A nanobody against a MerR-family regulator from Liquorilactobacillus satsumensis

A surface that mixes hydrocarbon with charge sets a binder two tasks at once: it must cover the nonpolar side chains while leaving the charged ones either water or a suitable partner. The site studied here, on a MerR-family transcriptional regulator from Liquorilactobacillus satsumensis, posed this problem, with glutamates lying among the aliphatic residues of a mostly helical surface. Structures and the effects of mutations were all computed, and none was measured experimentally.

Target sequence: MYTIQKVAEIVQLSPHTVRFYAKKGLFPRITRDQHNVRLFSNKDLEYVEIVKALRTTGMSLRDIKKYIDLCEQGEATVEQRYQIMKAEVDKSAAKLAESHRQHELLAEKLKYYQQARLKGEKQIMWAPQHRWTVFNED

Starting nanobody sequence: EVQLVESGGGVVQPGGSLRLSCVASRISVSFLTNAWYRQTPGNQRDWLATIHSSGGTVYADSVKGRFTVSRDNAKNTVYLQMNSLRPEDTALYYCRDILSGYWGQGTLVTVSS

Numbering is sequential along each chain and follows no antibody scheme. In the starting model, the nanobody's CDR2 lay against target I10, V11, L45 and their neighbours, while CDR3 reached E46, I50 and A53. All three CDRs touched target E49, and framework residues Y37 and W47 met target E46 and N42, respectively. Each design was made from the current lead, initially this starting sequence, and compared with it.

The mutation S53G, in CDR2, lowered predicted affinity. The serine had formed a hydrogen bond to target E49, and the glycine design could not be placed reliably on the target. Glycine lacks the hydroxyl and loosens the backbone, either of which may have mattered.

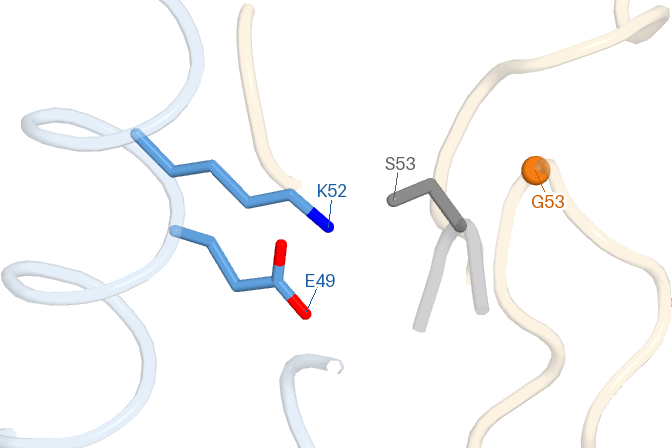
S53G beside target E49 and K52, with the old side chain in gray, the new one in orange and target residues in blue. These views use one predicted model apiece and draw its polar contacts as dashes; the text counts only contacts that most of the models share.

One would expect the H52F design, also altered in CDR2, to bind far more tightly than the current lead. Histidine had rested against target I10, L45 and E49 and hydrogen-bonded to E49. Phenylalanine gave up that bond but kept the other contacts and reached V11 as well. A nonpolar ring probably suited this largely aliphatic patch better than a polar one. This design became the current lead.

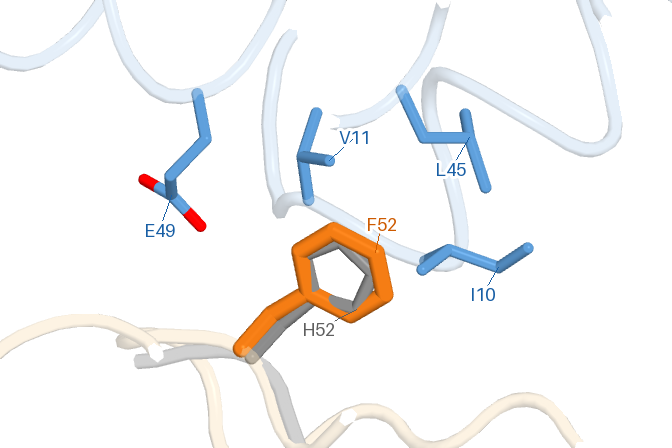
H52F with target I10, V11, L45 and E49.

The S53P change was predicted to hurt binding severely. In the current lead, binder S53 bonded to target E49 through both its side chain and its backbone. Proline has neither a hydroxyl nor an amide hydrogen to donate, which may explain why no dependable binding arrangement emerged.

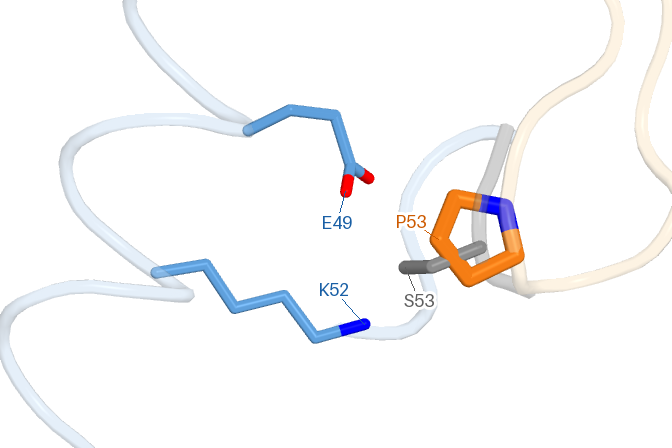
S53P with target E49 and K52.

Modelled binding by the S54N design trailed that of the current lead by a wide margin. This CDR2 serine had hydrogen-bonded to the backbone of target I10 while touching V11 and Q12. With asparagine, the geometry of the complex was uncertain. Its longer side chain may not have fitted so near the target's main chain.

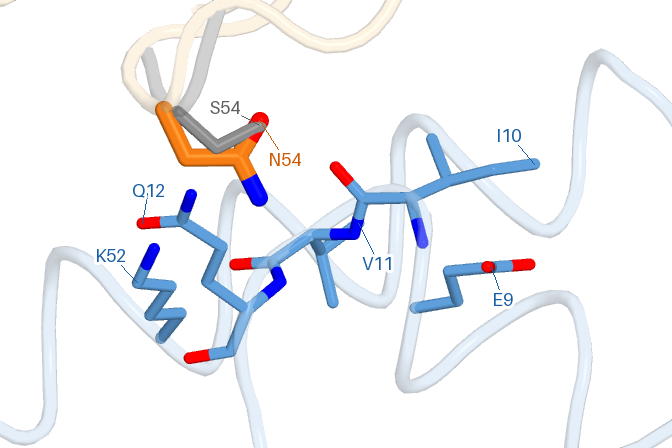
S54N, overlaid on the earlier design's pose, with target I10, V11, Q12 and their neighbours.

Introducing F52N sharply reduced predicted affinity. The ring had covered target I10, V11, L45 and E49, and without it the nanobody had no well-defined position. A small polar amide was presumably a poor cover for these nonpolar surfaces.

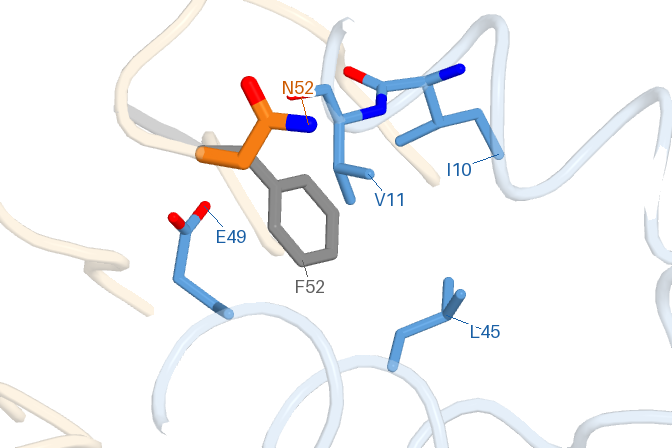
F52N, overlaid on the earlier design's pose, with target I10, V11, L45 and E49.

The S54T design would be expected to bind more weakly than the current lead. Threonine preserved the hydrogen bond to the backbone of target I10 and the contacts with V11 and Q12, but binder V58 lost touch with I10. The added methyl group may have shifted CDR2, suggesting that size mattered here even with the hydroxyl retained.

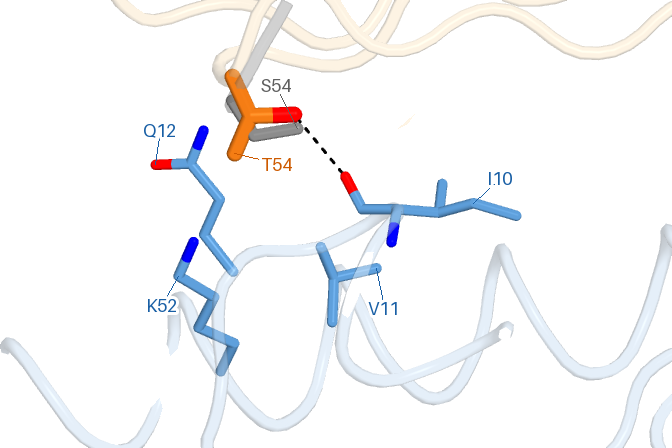
S54T with target I10, V11, Q12 and K52.

The S53F change greatly harmed computed binding. It replaced the hydroxyl bonded to target E49 with a bulky ring, and the resulting complex could not be modelled with confidence. The ring probably crowded the carboxylate while offering it no hydrogen bond.

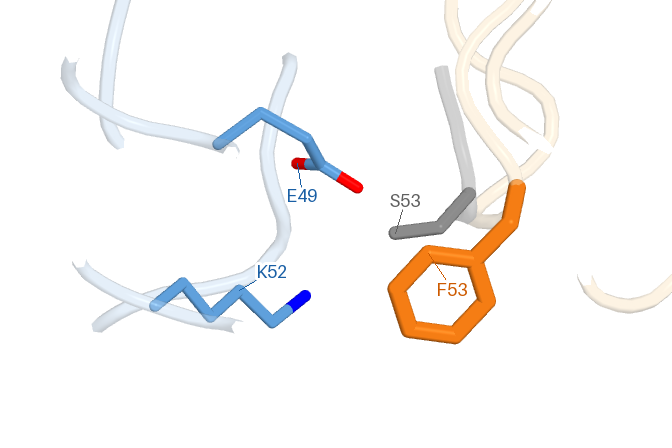
S53F with target E49 and K52.

Predicted binding by the T33R design, altered in CDR1, surpassed that of the current lead. Threonine had touched target E49 and hydrogen-bonded to it, whereas arginine lay against the same glutamate and formed a salt bridge. Binder S53 also gained a hydrogen bond to target K52. Pairing the acid with a positive charge was the likely benefit, and this design became the current lead, carrying F52 and R33.

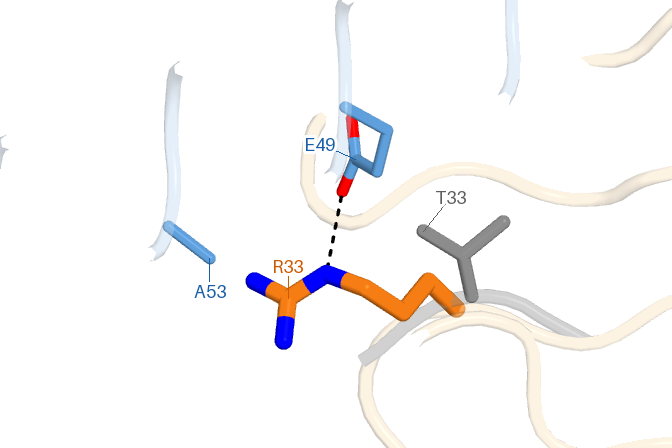
T33R with target E49 and A53.

The mutation F52L caused a large fall in predicted affinity. The phenylalanine's contacts with target I10, V11, L45 and E49 gave way to an uncertain placement of the binder. Since leucine is also hydrophobic, the patch seemed to need the reach or flatness of the ring as well.

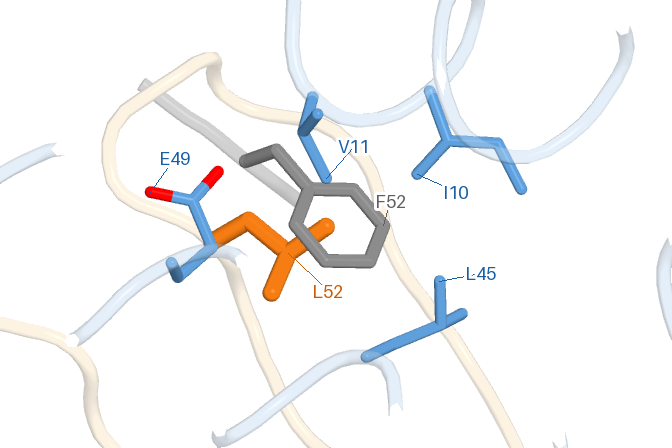
F52L with target I10, V11, L45 and E49.

One would expect the S53I design to bind much more weakly than the current lead. The serine now bonded to both E49 and K52 of the target, and the isoleucine design yielded no trustworthy complex. A branched hydrocarbon could not replace the hydroxyl's bonding, which was consistent with the earlier losses at this position.

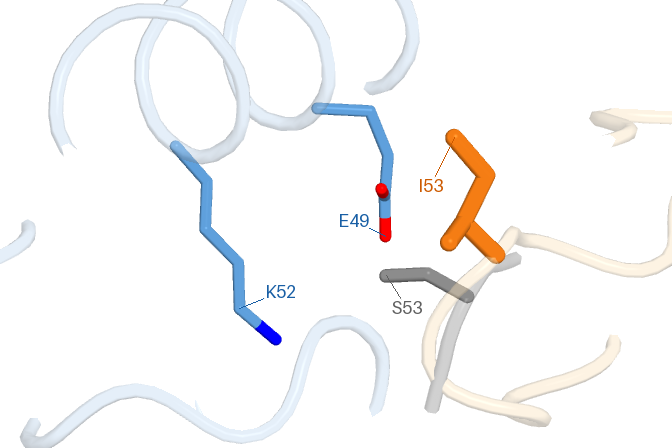
S53I with target E49 and K52.

The L99W change, in CDR3, was predicted to help binding. Leucine in the current lead touched only target A53, while tryptophan extended across I50, A53 and L54. The broad indole probably buried more of this nonpolar helical surface, enough to outweigh the loss of the bond between binder S53 and target K52. This design became the current lead, adding W99 to F52 and R33.

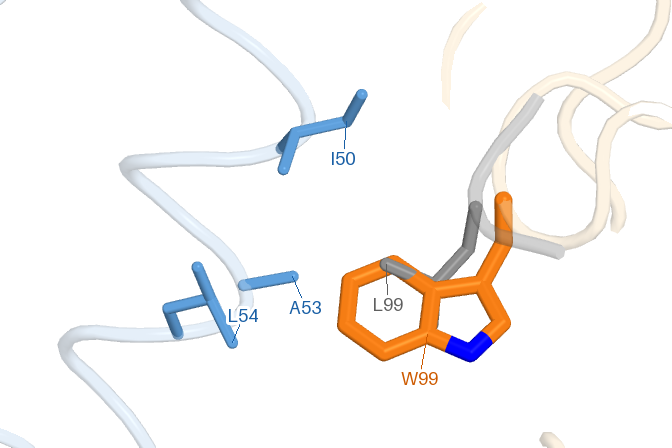
L99W with target I50, A53 and L54.

Computed binding by the R33T design fell behind that of the current lead. This reversion exchanged the salt bridge with target E49 for threonine's original hydrogen bond, while still touching the glutamate. The advantage of arginine therefore held with W99 present, supporting the inference that the charge pair was useful.

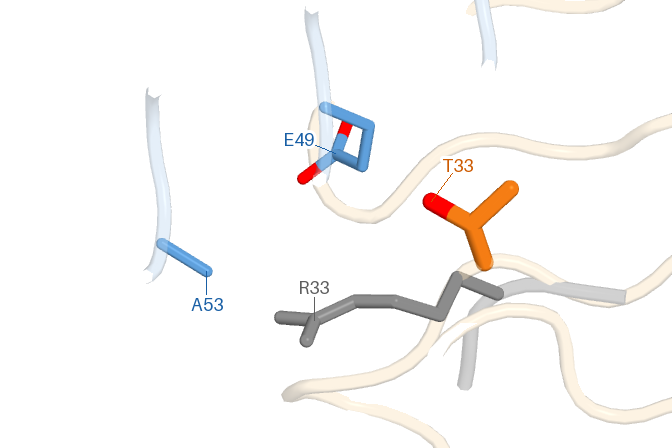
R33T with target E49 and A53.

Introducing F52E lowered predicted affinity substantially. No reliable model of the complex was obtained once the ring covering target I10, V11, L45 and E49 was gone. Glutamate would have brought a negative charge both onto a hydrophobic patch and close to E49, probably a double penalty.

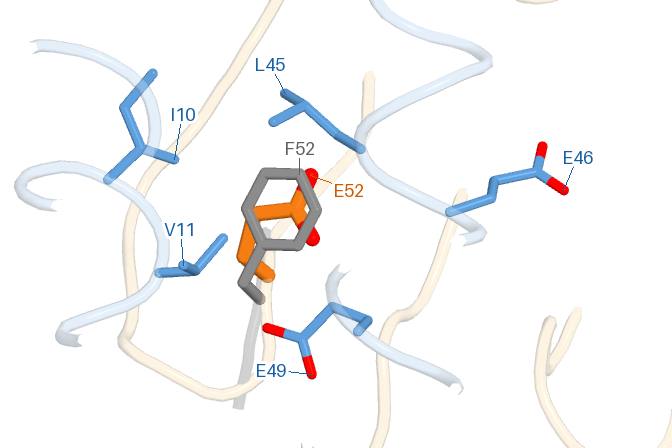
F52E with target I10, V11, L45, E46 and E49.

The F52P design would be expected to bind far less tightly than the current lead, and its position on the target remained unresolved. Proline was probably too compact to span target I10, V11, L45 and E49 as phenylalanine had, and it may also have distorted the start of CDR2.

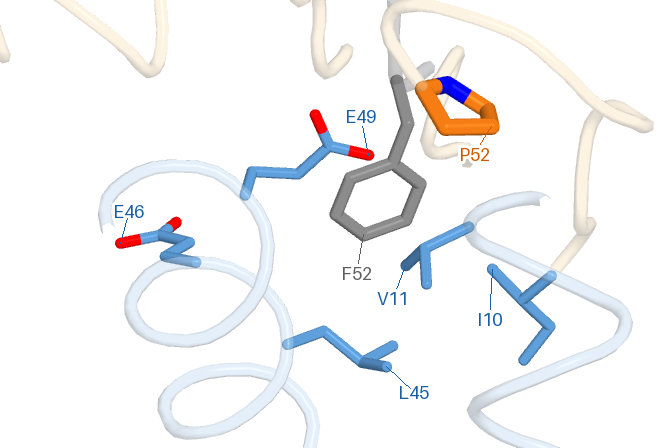
F52P with target I10, V11, L45, E46 and E49.

The F52V change was strongly detrimental to modelled binding. Valine still touched target I10 and E49 but no longer reached V11 or L45. This gave direct structural support to the idea that a smaller hydrophobic residue left part of the patch uncovered.

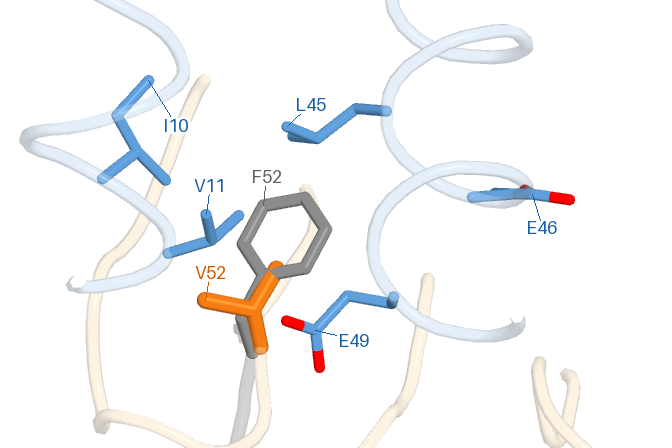
F52V with target I10, V11, L45, E46 and E49.

Predicted binding by the R96N design, altered in CDR3, trailed that of the current lead. This arginine, which had started near the like-charged target K43, by now formed a salt bridge with E46, whereas asparagine made no persistent contact. Binder R33 moved its salt bridge from E49 to E46, gaining a backbone hydrogen bond to E49, and binder L32 met target A53. Meanwhile, F52 lost contact with target V11, and W99 with I50. The two glutamates appeared to be better served by an arginine each, with the nearby rings then seated more fully.

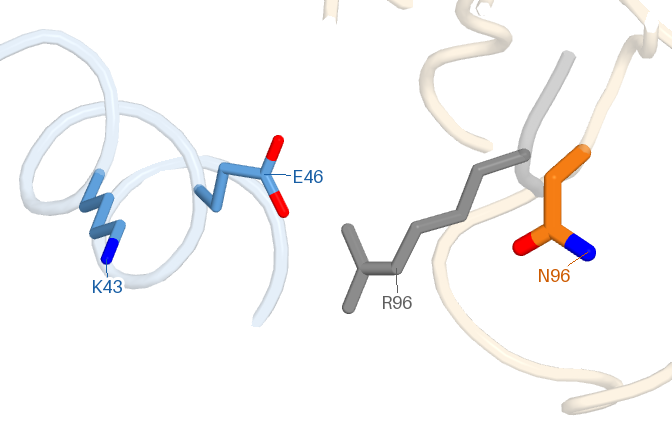
R96N with target K43 and E46.

The mutation F52Y reduced predicted affinity. Tyrosine touched target I10, V11, L45 and E49 just as phenylalanine had, so the contacts did not explain the difference. The cost of burying its hydroxyl was one possibility. The loss was milder than with the nonaromatic replacements, consistent with a preference for a ring of this size.

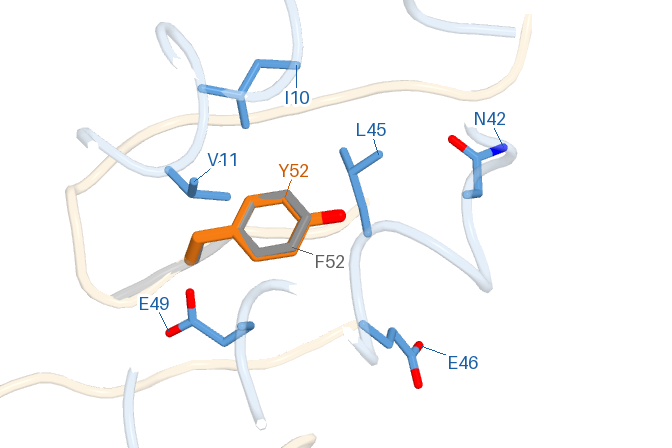
F52Y with target I10, V11, L45, E49 and their neighbours.

One would expect the F52L design, remade in the presence of W99, to bind far more weakly than the current lead. Again no convincing arrangement replaced the ring's contacts with target I10, V11, L45 and E49. The added coverage from CDR3 apparently could not compensate for this loss in CDR2.

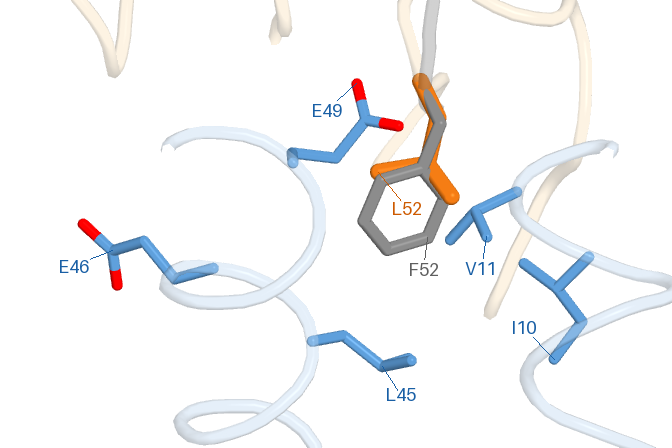
F52L in the W99 background, with target I10, V11, L45, E46 and E49.

The best design overall combined H52F, T33R and L99W. Its interface was modelled with confidence, and it was predicted to bind far better than the starting nanobody.

Final nanobody sequence: EVQLVESGGGVVQPGGSLRLSCVASRISVSFLRNAWYRQTPGNQRDWLATIFSSGGTVYADSVKGRFTVSRDNAKNTVYLQMNSLRPEDTALYYCRDIWSGYWGQGTLVTVSS

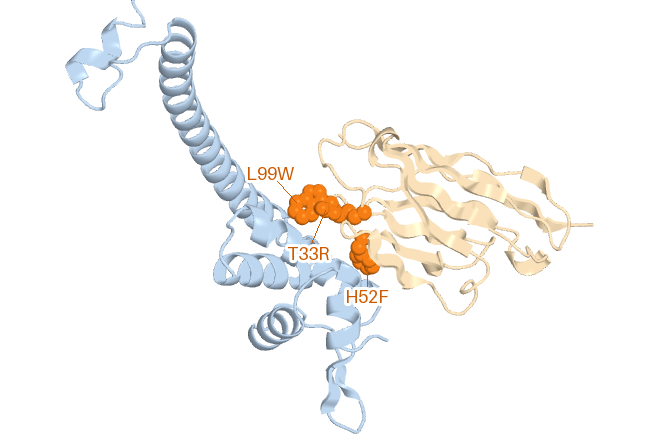
The whole final complex, with the target in pale blue, the binder in pale orange and the side chains that differ from the start as orange spheres.

Taken together, the predictions favored aromatic cover for the target's two nonpolar patches and a positive partner for each of the glutamates between them. Phenylalanine at binder position 52 best suited target I10, V11 and L45, and tryptophan at 99 suited I50, A53 and L54 better than leucine did. Arginines at 33 and 96 paired with target E49 and E46, respectively. Serine was preferred at 53 and 54, where a small hydroxyl could bond to E49 and to the backbone of I10. Binder W47, V58 and I98 completed the interface, against target N42, the Y2, I10 and L45 group, and E46, respectively, but were never varied. The predictions argued against smaller, polar or acidic residues at 52, against removing the hydroxyl at 53 or enlarging either serine, and against exchanging either arginine for a short neutral side chain.